User: Which surface of the target, a TIGR03086 family protein from an Acidimicrobiaceae bacterium, does this 81-residue minibinder cover?
Target: MMSDTTGESNDPVDVIQLYVDALALFGNAVRDLADHEWDLPTPSTDWNVKEVVAHVVLGEAHLPAVLSGDTTTTQNEFSVDLLGASPMAAWRGTALQAIEAARAPGIVEQTFELDMGAVDGRQLLGYRITDNVVHAWDLHVAAGRPRSIDDRFAEWLLEFWQPVASQIADTDFFGAPTAPASDSPSDRLLALLGRTSPPSS
Starting binder: MKSKKELLSDLLNDPALGVPYYLAVVKDPSSPFAKKLIEGMREFLIENGVDPDEFDPDNLDEEKIKKLFKLVREVYRKKRK

Here is the predicted structure of the unmutated complex.
Amino acid sequence: MMSDTTGESNDPVDVIQLYVDALALFGNAVRDLADHEWDLPTPSTDWNVKEVVAHVVLGEAHLPAVLSGDTTTTQNEFSVDLLGASPMAAWRGTALQAIEAARAPGIVEQTFELDMGAVDGRQLLGYRITDNVVHAWDLHVAAGRPRSIDDRFAEWLLEFWQPVASQIADTDFFGAPTAPASDSPSDRLLALLGRTSPPSS
Amino acid sequence: MKSKKELLSDLLNDPALGVPYYLAVVKDPSSPFAKKLIEGMREFLIENGVDPDEFDPDNLDEEKIKKLFKLVREVYRKKRK
């Protein structure tokens, strides 16, 4: 029986570019926010827009340490204050450092012995791709400008999460699975992750 | 391996590690990592006035693990506000 893993069903070289494109997608969503939109609620019921942005930026800020095997404990509580006076500058700085770390030779196939066990770079990047793509969608919805998730992201993420779909469903991370609004990859991904597709606008 | 307080801090404050930590606990709740993180989470609940009795480390199924992670994150968010 052939074992299907997230790595075998996707082009390994494209994962780093997919990550770079996911970062750009999120950065563009941040750039497009008007000042009044930063306090709006999002589909991530725990967070308003500002909190979503801080969450994603913090995840990128810590990725280089994870990819180097650094066991330094994350300092400080999660806080929107990490964004400072310019959320775009905070995002840009952390995104550039994360990209540099992700582009180190062999990172995608490398196994990292972390406290929770062995994880490879593809898995770590897949978690970051998920965060950037799904939360860009959250920002679009919050801002009243919903749009579907591009098929390239959605198809890759559907395959990435399939092996653990039951474990991740109905968690603080994704919510309870919903019925897909259509057969599109975007709607199937949103349903898997417990999000409801808004009407196209 | 990091201390239980350090692992808890990773879970609560490092978005790159949250999902991997959760998946590792679900896959092997009896591992040294899982036991230490669960102990840290139970202590956090106690420190914040929340009864952890439902989350017995020797009797955690996937549903209880999901509930524990949600509760700890909810308590943490309330503490920050």
């Amino acid at each position: 029986m052939m074992s299907d893993t997230t790595g075998e069903s996707n082009d390994p070289v494209d994962v780093i570019q997919l990550y770079v494109d996911a970062l750009a997608l999120f950065g563009n969503a941040v750039r497009d926010l008007a000042d009044h939109e930063w306090d709006l609620p999002t589909p991530s019921t725990d967070w308003n827009v500002k909190e979503v942005v801080a969450h994603v930026v913090l995840g990128e800020a810590h990725l280089p340490a994870v990819l180097s095997g650094d066991t330094t404990t994350t300092q400080n509580e999660f806080s929107v204050d990490l964004l400072g006076a310019s959320p775009m500058a905070a995002w840009r700085g952390t995104a550039l450092q994360a990209i540099e770390a992700a582009r180190a030779p062999g990172i995608v196939e490398q196994t990292f012995e972390l406290d929770m066990g062995a994880v490879d770079g593809r898995q770590l990047l897949g978690y970051r791709i998920t965060d950037n793509v799904v939360h860009a969608w959250d920002l679009h919805v919050a801002a009243g400008r919903p749009r579907s998730i591009d098929d390239r992201f959605a198809e890759w993420l559907l395959e990435f999460w399939q092996p653990v779909a039951s474990q991740i469903a109905d968690t603080d991370f994704f919510g309870a699975p919903t019925a897909p609004a259509s057969d599109s990859p975007s709607d199937r991904l949103l349903a898997l992750l417990g999000r409801t597709s808004p009407p196209s606008s | 391996m990091k201390s239980k307080k350090e692992l808890l801090s990773d879970l609560l404050n490092d978005p790159a590690l949250g999902v991997p930590y959760y998946l590792a606990v679900v896959k092997d709740p009896s591992s040294p990592f899982a036991k230490k993180l669960i102990e840290g989470m139970r202590e956090f609940l106690i420190e914040n006035g929340v009864d952890p009795d439902e989350f017995d480390p020797d009797n955690l199924d996937e549903e209880k693990i999901k509930k524990l992670f949600k509760l700890v994150r909810e308590v943490y968010r309330k503490k920050r506000k």

Advisor: It covers a largely nonpolar patch bordered by acidic residues. The binder's second helix lies against the target's Met116, Tyr127, Val164 and Phe173, while its fourth brings positive side chains to Asp46, Asp170 and Asp172. All structures and outcomes here are computed predictions, not measurements.

User: The first round changes binder leucine 23 to phenylalanine, in the second helix. What happens?

Advisor: The modelled interaction gets much weaker. Leu23 rests against the target's Val164, whereas the variant has no reliable placement. The larger, rigid ring may fit this spot poorly.

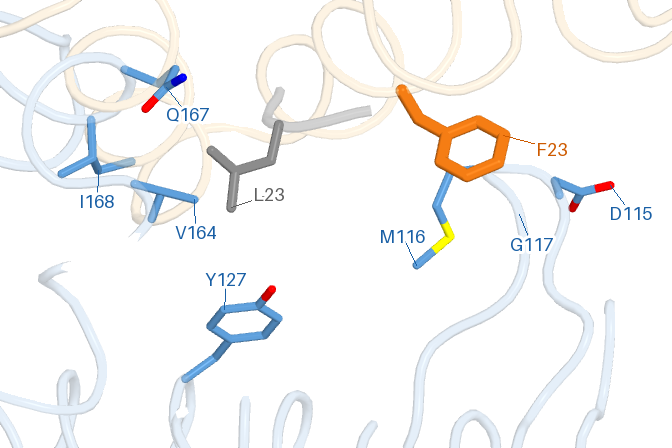
Leucine 23 to phenylalanine, overlaid on the earlier pose near target Tyr127 and Val164, with the old side chain gray, the new orange and target residues blue. These views use one predicted model apiece and draw its polar contacts as dashes; the description keeps to bonds found in a majority of the models.

User: What about proline 15 to isoleucine with tyrosine 76 to arginine?

Advisor: The calculation strongly disfavors the pair. Binder Pro15, in a loop, nestles against target His55, Leu58 and Gly59, while Tyr76, in the fourth helix, has no consistent partner. The variant cannot be placed with confidence. Losing proline's compact, loop-stiffening ring could be responsible, but the edits are not separated.

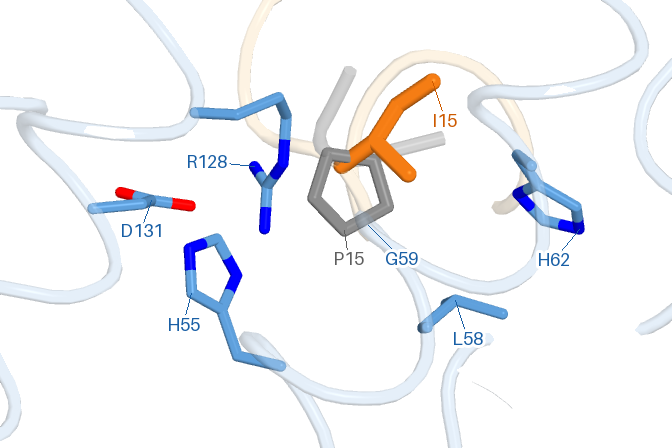
Proline 15 to isoleucine, overlaid on the earlier pose near target His55, Leu58 and Gly59.

User: And arginine 80 to tyrosine, at the end of the fourth helix?

Advisor: The score is essentially unchanged. Arg80 leans on target Phe78 and hydrogen bonds to its backbone. Tyrosine makes no lasting contact, which suggests those interactions contribute little.

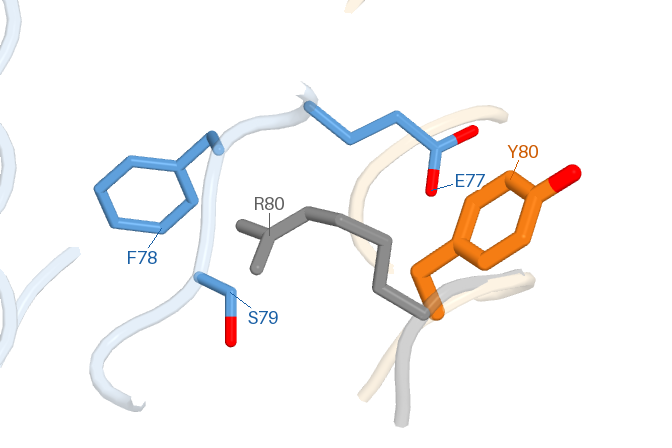
Arginine 80 to tyrosine, beside target Glu77 and Phe78.

User: How does arginine 80 to lysine compare?

Advisor: It comes out about level with the working design. Lysine keeps the hydrogen bond to the target's Phe78 backbone and forms a salt bridge with Glu77, but the charge pairing brings no evident advantage.

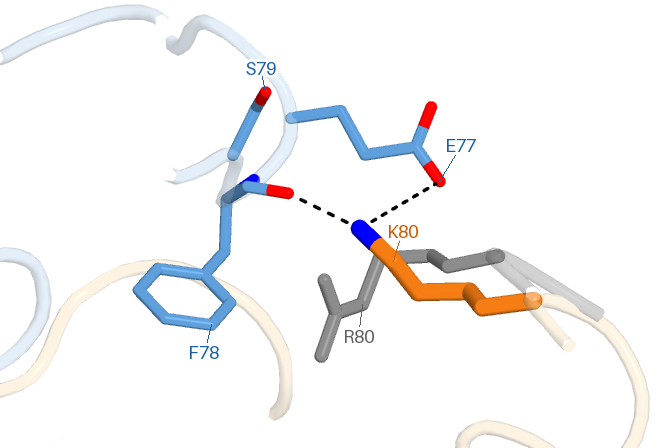
Arginine 80 to lysine, beside target Glu77 and Phe78.

User: In the first helix, what comes of glutamate 6 to phenylalanine plus leucine 12 to lysine?

Advisor: That variant is far inferior by the score. Neither original residue holds steadily to the target. The binder shifts to another pose, where Phe6 only grazes target Asn76 and Phe78, and Lys12 grazes Thr45. Replacing leucine with a charge might disturb the binder's own packing, though either edit could be at fault.

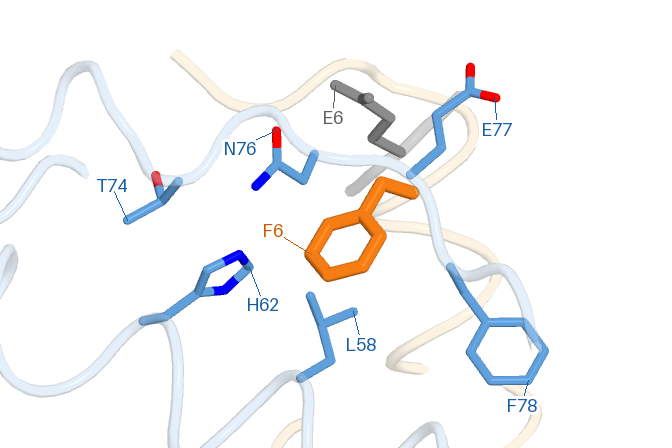
Glutamate 6 to phenylalanine, with the old binder overlaid on the new pose near target Asn76 and Phe78.

User: Next is lysine 27 to arginine, in the second helix.

Advisor: The modelled interaction stays much the same. Lysine just brushes target Val164, and arginine brushes Val164 and Gln167. The charge is conserved and both remain peripheral.

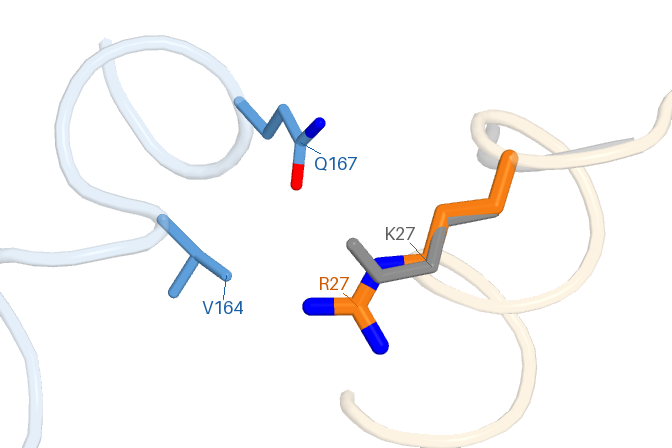
Lysine 27 to arginine, near target Val164 and Gln167.

User: What does arginine 80 to histidine do?

Advisor: The calculation has no real preference. Histidine trades target Phe78 for packing and a hydrogen bond with Glu77, and binder Lys2 picks up target Thr72. Position 80 appears tolerant, so the working design remains the starting sequence.

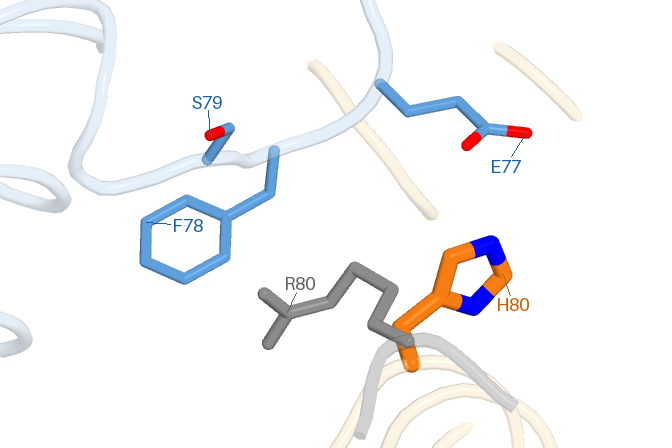
Arginine 80 to histidine, beside target Glu77 and Phe78.

User: How about leucine 7 to asparagine together with lysine 66 to isoleucine?

Advisor: The modelled interaction weakens sharply. Leu7, in the first helix, touches target Asp115. Lys66, in the fourth, lies against Gln167 and Thr171 and hydrogen bonds to the backbone of Ser166 and Ala169. No dependable pose emerges for the variant. Isoleucine's side chain cannot make those bonds and asparagine gives up nonpolar surface, so both are plausible causes.

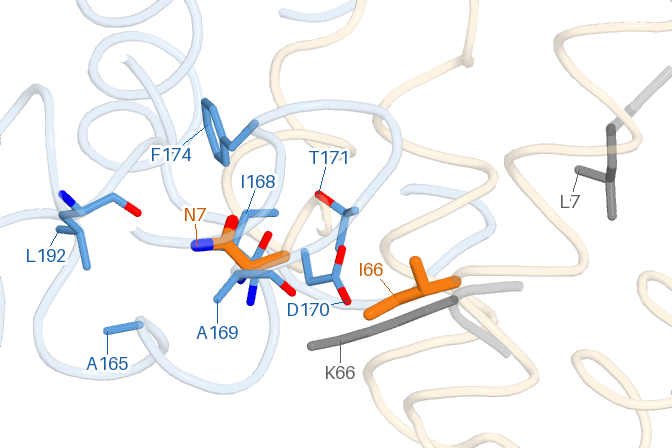
Lysine 66 to isoleucine and leucine 7 to asparagine, overlaid on the earlier pose, with target Ala169, Asp170 and Thr171 drawn.

User: And glutamate 62 to leucine, in the fourth helix?

Advisor: This edit is favored by the calculation and enters the working design. Both side chains rest on target Gln167, so the contacts do not explain the gain. Removing a negative charge near the target's acidic Asp170 may help.

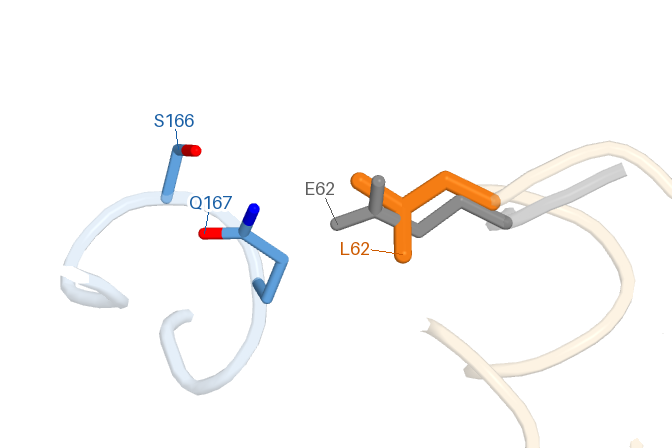
Glutamate 62 to leucine, beside target Ser166 and Gln167.

User: On that background, how does leucine 23 to phenylalanine fare?

Advisor: It is far inferior by the score. Leu23 now touches target Tyr127 and Val164. Phenylalanine keeps Val164 but exchanges Tyr127 for Ile168, and binder Val26 loses target Gln167. Failure on both backgrounds suggests that the ring is too bulky to let the helix sit well.

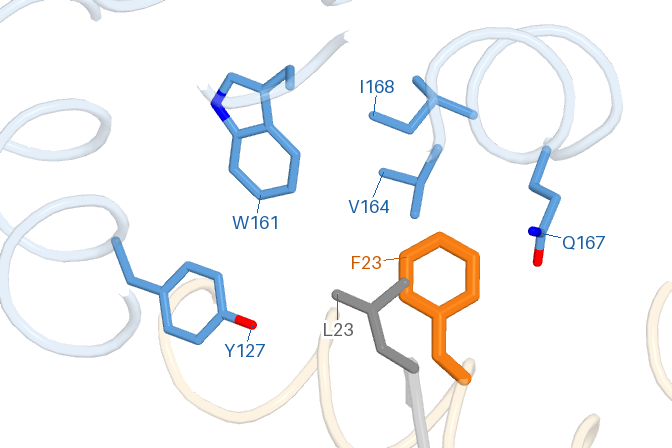
Leucine 23 to phenylalanine, among target Tyr127, Val164 and Ile168.

User: What follows from arginine 77 to tyrosine, late in the fourth helix?

Advisor: The modelled interaction gets stronger, and Tyr77 is carried forward. Arginine forms a salt bridge with target Asp172, whereas tyrosine lies against Asp46 and Trp47 and hydrogen bonds to the latter. A ring with a polar tip seems to suit this loop.

Other contacts shift too. Binder Asn13, Leu17 and Arg80 gain target Phe78, Thr71 and Glu77 respectively, while Arg73 loses its bridge to Asp172 and Arg80 stops packing against Phe78.

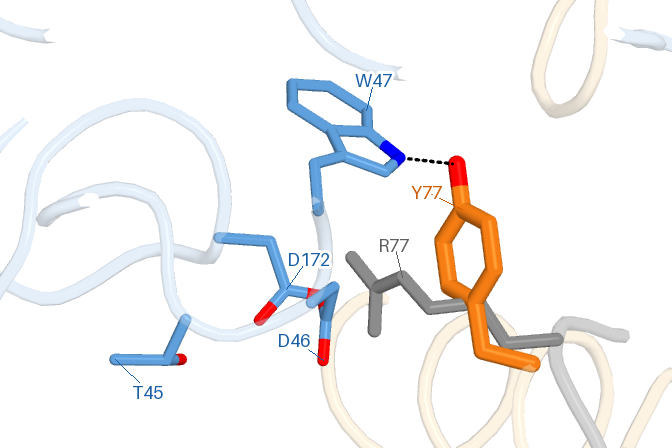
Arginine 77 to tyrosine, near target Asp46, Trp47 and Asp172.

User: Now take valine 19 to tyrosine with leucine 62 to lysine.

Advisor: The pair is superior by the score, and both join the working design. Val19, in the second helix, touches target Tyr127, Trp161 and Phe173. Tyrosine gives up Trp161 but also reaches Thr130, Phe174 and Asp131, hydrogen bonding to that aspartate. Lys62 leaves target Gln167 for Thr171 and a salt bridge with Asp170.

Meanwhile, binder Lys2 and Asp10 gain hydrogen bonds to target Thr73, the recent Asn13 and Leu17 contacts lapse, and Tyr22 loses its bond to the target's Gln167 backbone. Fuller packing and complementary charge could each help, and neither edit can claim the credit alone.

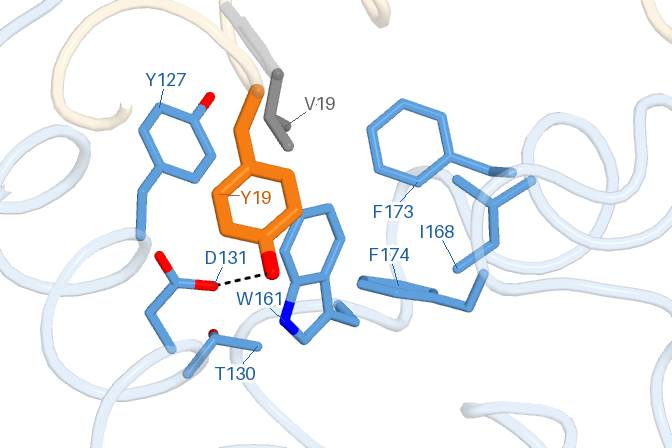
Valine 19 to tyrosine, among target Tyr127, Thr130, Asp131, Phe173 and Phe174.

User: What about proline 15 to leucine and proline 20 to phenylalanine?

Advisor: Together they are heavily disfavored by the calculation. Pro15 sits against target His55, Leu58 and Gly59, and Pro20, early in the second helix, against Met116 and Tyr127. The variant's placement is uncertain. Larger residues may crowd these sites or relax a useful backbone shape. Both variants lacking Pro15 do badly, but each carries another edit.

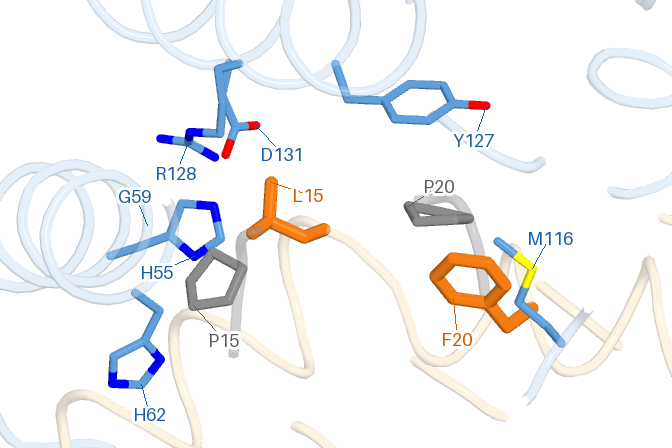
Proline 15 to leucine and proline 20 to phenylalanine, overlaid on the earlier pose near target His55, Gly59, Met116 and Tyr127.

User: At the binder's N-terminus, what happens with methionine 1 to arginine and lysine 2 to histidine?

Advisor: The modelled interaction becomes far weaker. Met1 touches target Asp115, while Lys2 forms a salt bridge with it and hydrogen bonds to Thr73 and the Thr71 backbone. In the variant's altered pose, Arg1 skims target Glu77 and His2 meets Glu77 and Phe78. The original pair may anchor this end, though their separate roles are unresolved.

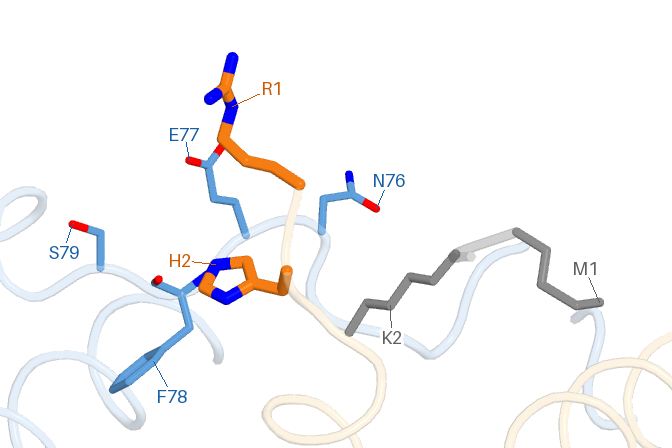
Lysine 2 to histidine and methionine 1 to arginine, with the old binder overlaid on the new pose near target Glu77 and Phe78.

User: And valine 26 to proline with tyrosine 77 to arginine?

Advisor: By the score, this is much inferior. Val26 touches target Gln167 and Thr171, and Tyr77 meets Asp46, Trp47 and Phe78, but the variant finds no convincing pose. Earlier designs dock with Arg77, so proline distorting the second helix is the likelier cause, although it is not tested alone.

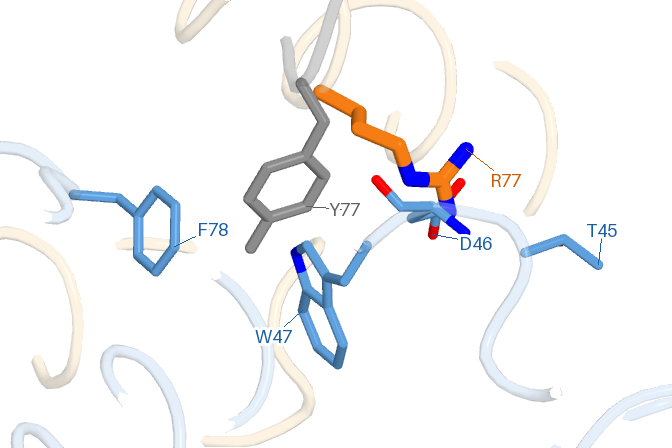
Tyrosine 77 to arginine, overlaid on the earlier pose near target Asp46, Trp47 and Phe78.

User: How does asparagine 13 to tyrosine turn out, in the first helix?

Advisor: The calculation disfavors it by a wide margin. Asn13 rests on target Glu77 and hydrogen bonds to the Phe78 backbone and, through its own backbone, to His62. Tyrosine spreads along Gln75 to Phe78 without those bonds, while binder Asp10 and Lys62 lose packing against target Thr73 and Thr171 respectively. A small polar group apparently serves better than a broad ring.

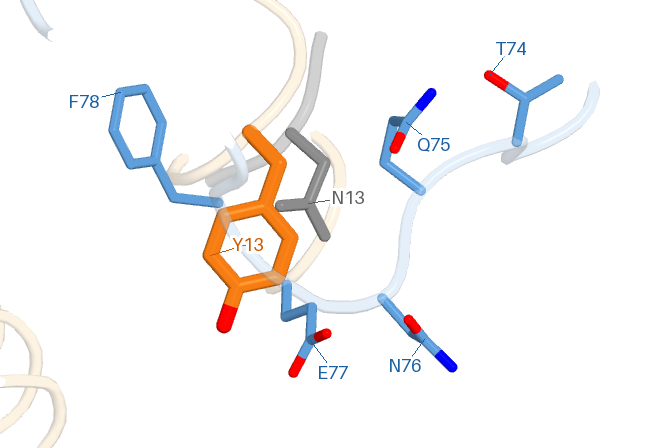
Asparagine 13 to tyrosine, along target Gln75, Asn76, Glu77 and Phe78.

User: What is the effect of lysine 66 to histidine?

Advisor: The modelled interaction gets considerably weaker. Lys66 now lies against target Thr171 and forms a salt bridge with Asp172. Histidine, shorter and mostly neutral, instead bonds to the Asp172 backbone and touches Phe173. Binder Glu6 and Asp10 also lose packing with target Thr73, and Tyr22 its bond to the Thr171 backbone. Lysine's reach and charge probably matter, consistent with the earlier variant containing Ile66.

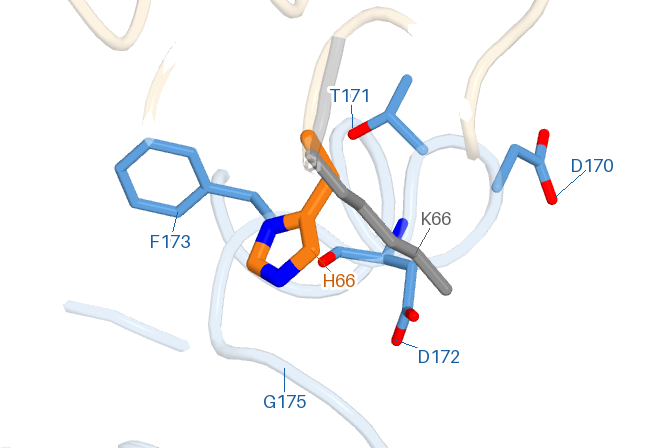
Lysine 66 to histidine, near target Thr171, Asp172 and Phe173.

User: Which design is best overall?

Advisor: The one carrying valine 19 to tyrosine, glutamate 62 to lysine by way of leucine, and arginine 77 to tyrosine. It is far superior to the start by the score, with a confidently predicted interface.
Final binder: MKSKKELLSDLLNDPALGYPYYLAVVKDPSSPFAKKLIEGMREFLIENGVDPDEFDPDNLDKEKIKKLFKLVREVYYKKRK

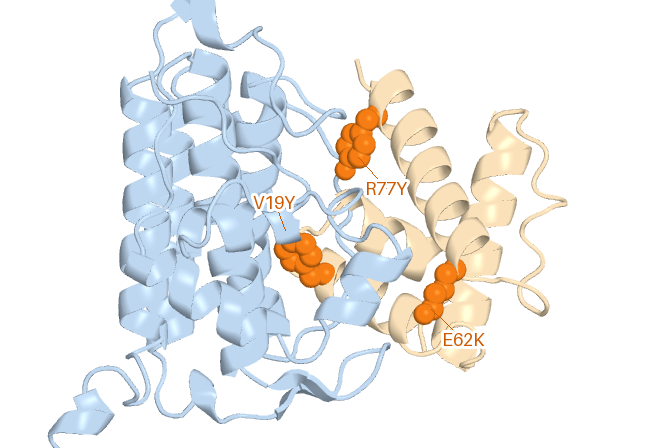
The final complex, with the target pale blue, the binder pale orange and side chains differing from the start as orange spheres.

User: So what does this target want from a binder?

Advisor: The predictions favor tyrosine at binder position 77, against target Asp46 and Trp47, leucine at 23 beside Val164, a small hydrogen-bonding asparagine at 13 near Phe78, and lysine at 66 facing Asp172. They also favor, as a pair, Tyr19 reaching target Asp131 among aromatic residues and Lys62 meeting Asp170.

Evidence from combined edits supports keeping binder Pro15 and Pro20 against the target's nonpolar surfaces, and Met1, Lys2 and Leu7 by its Asp115. Position 80 tolerates varied side chains, and 27 accepts lysine or arginine. The calculations argue against bulky rings at 13 and 23, histidine at 66, glutamate at 62 and, less certainly, proline at 26.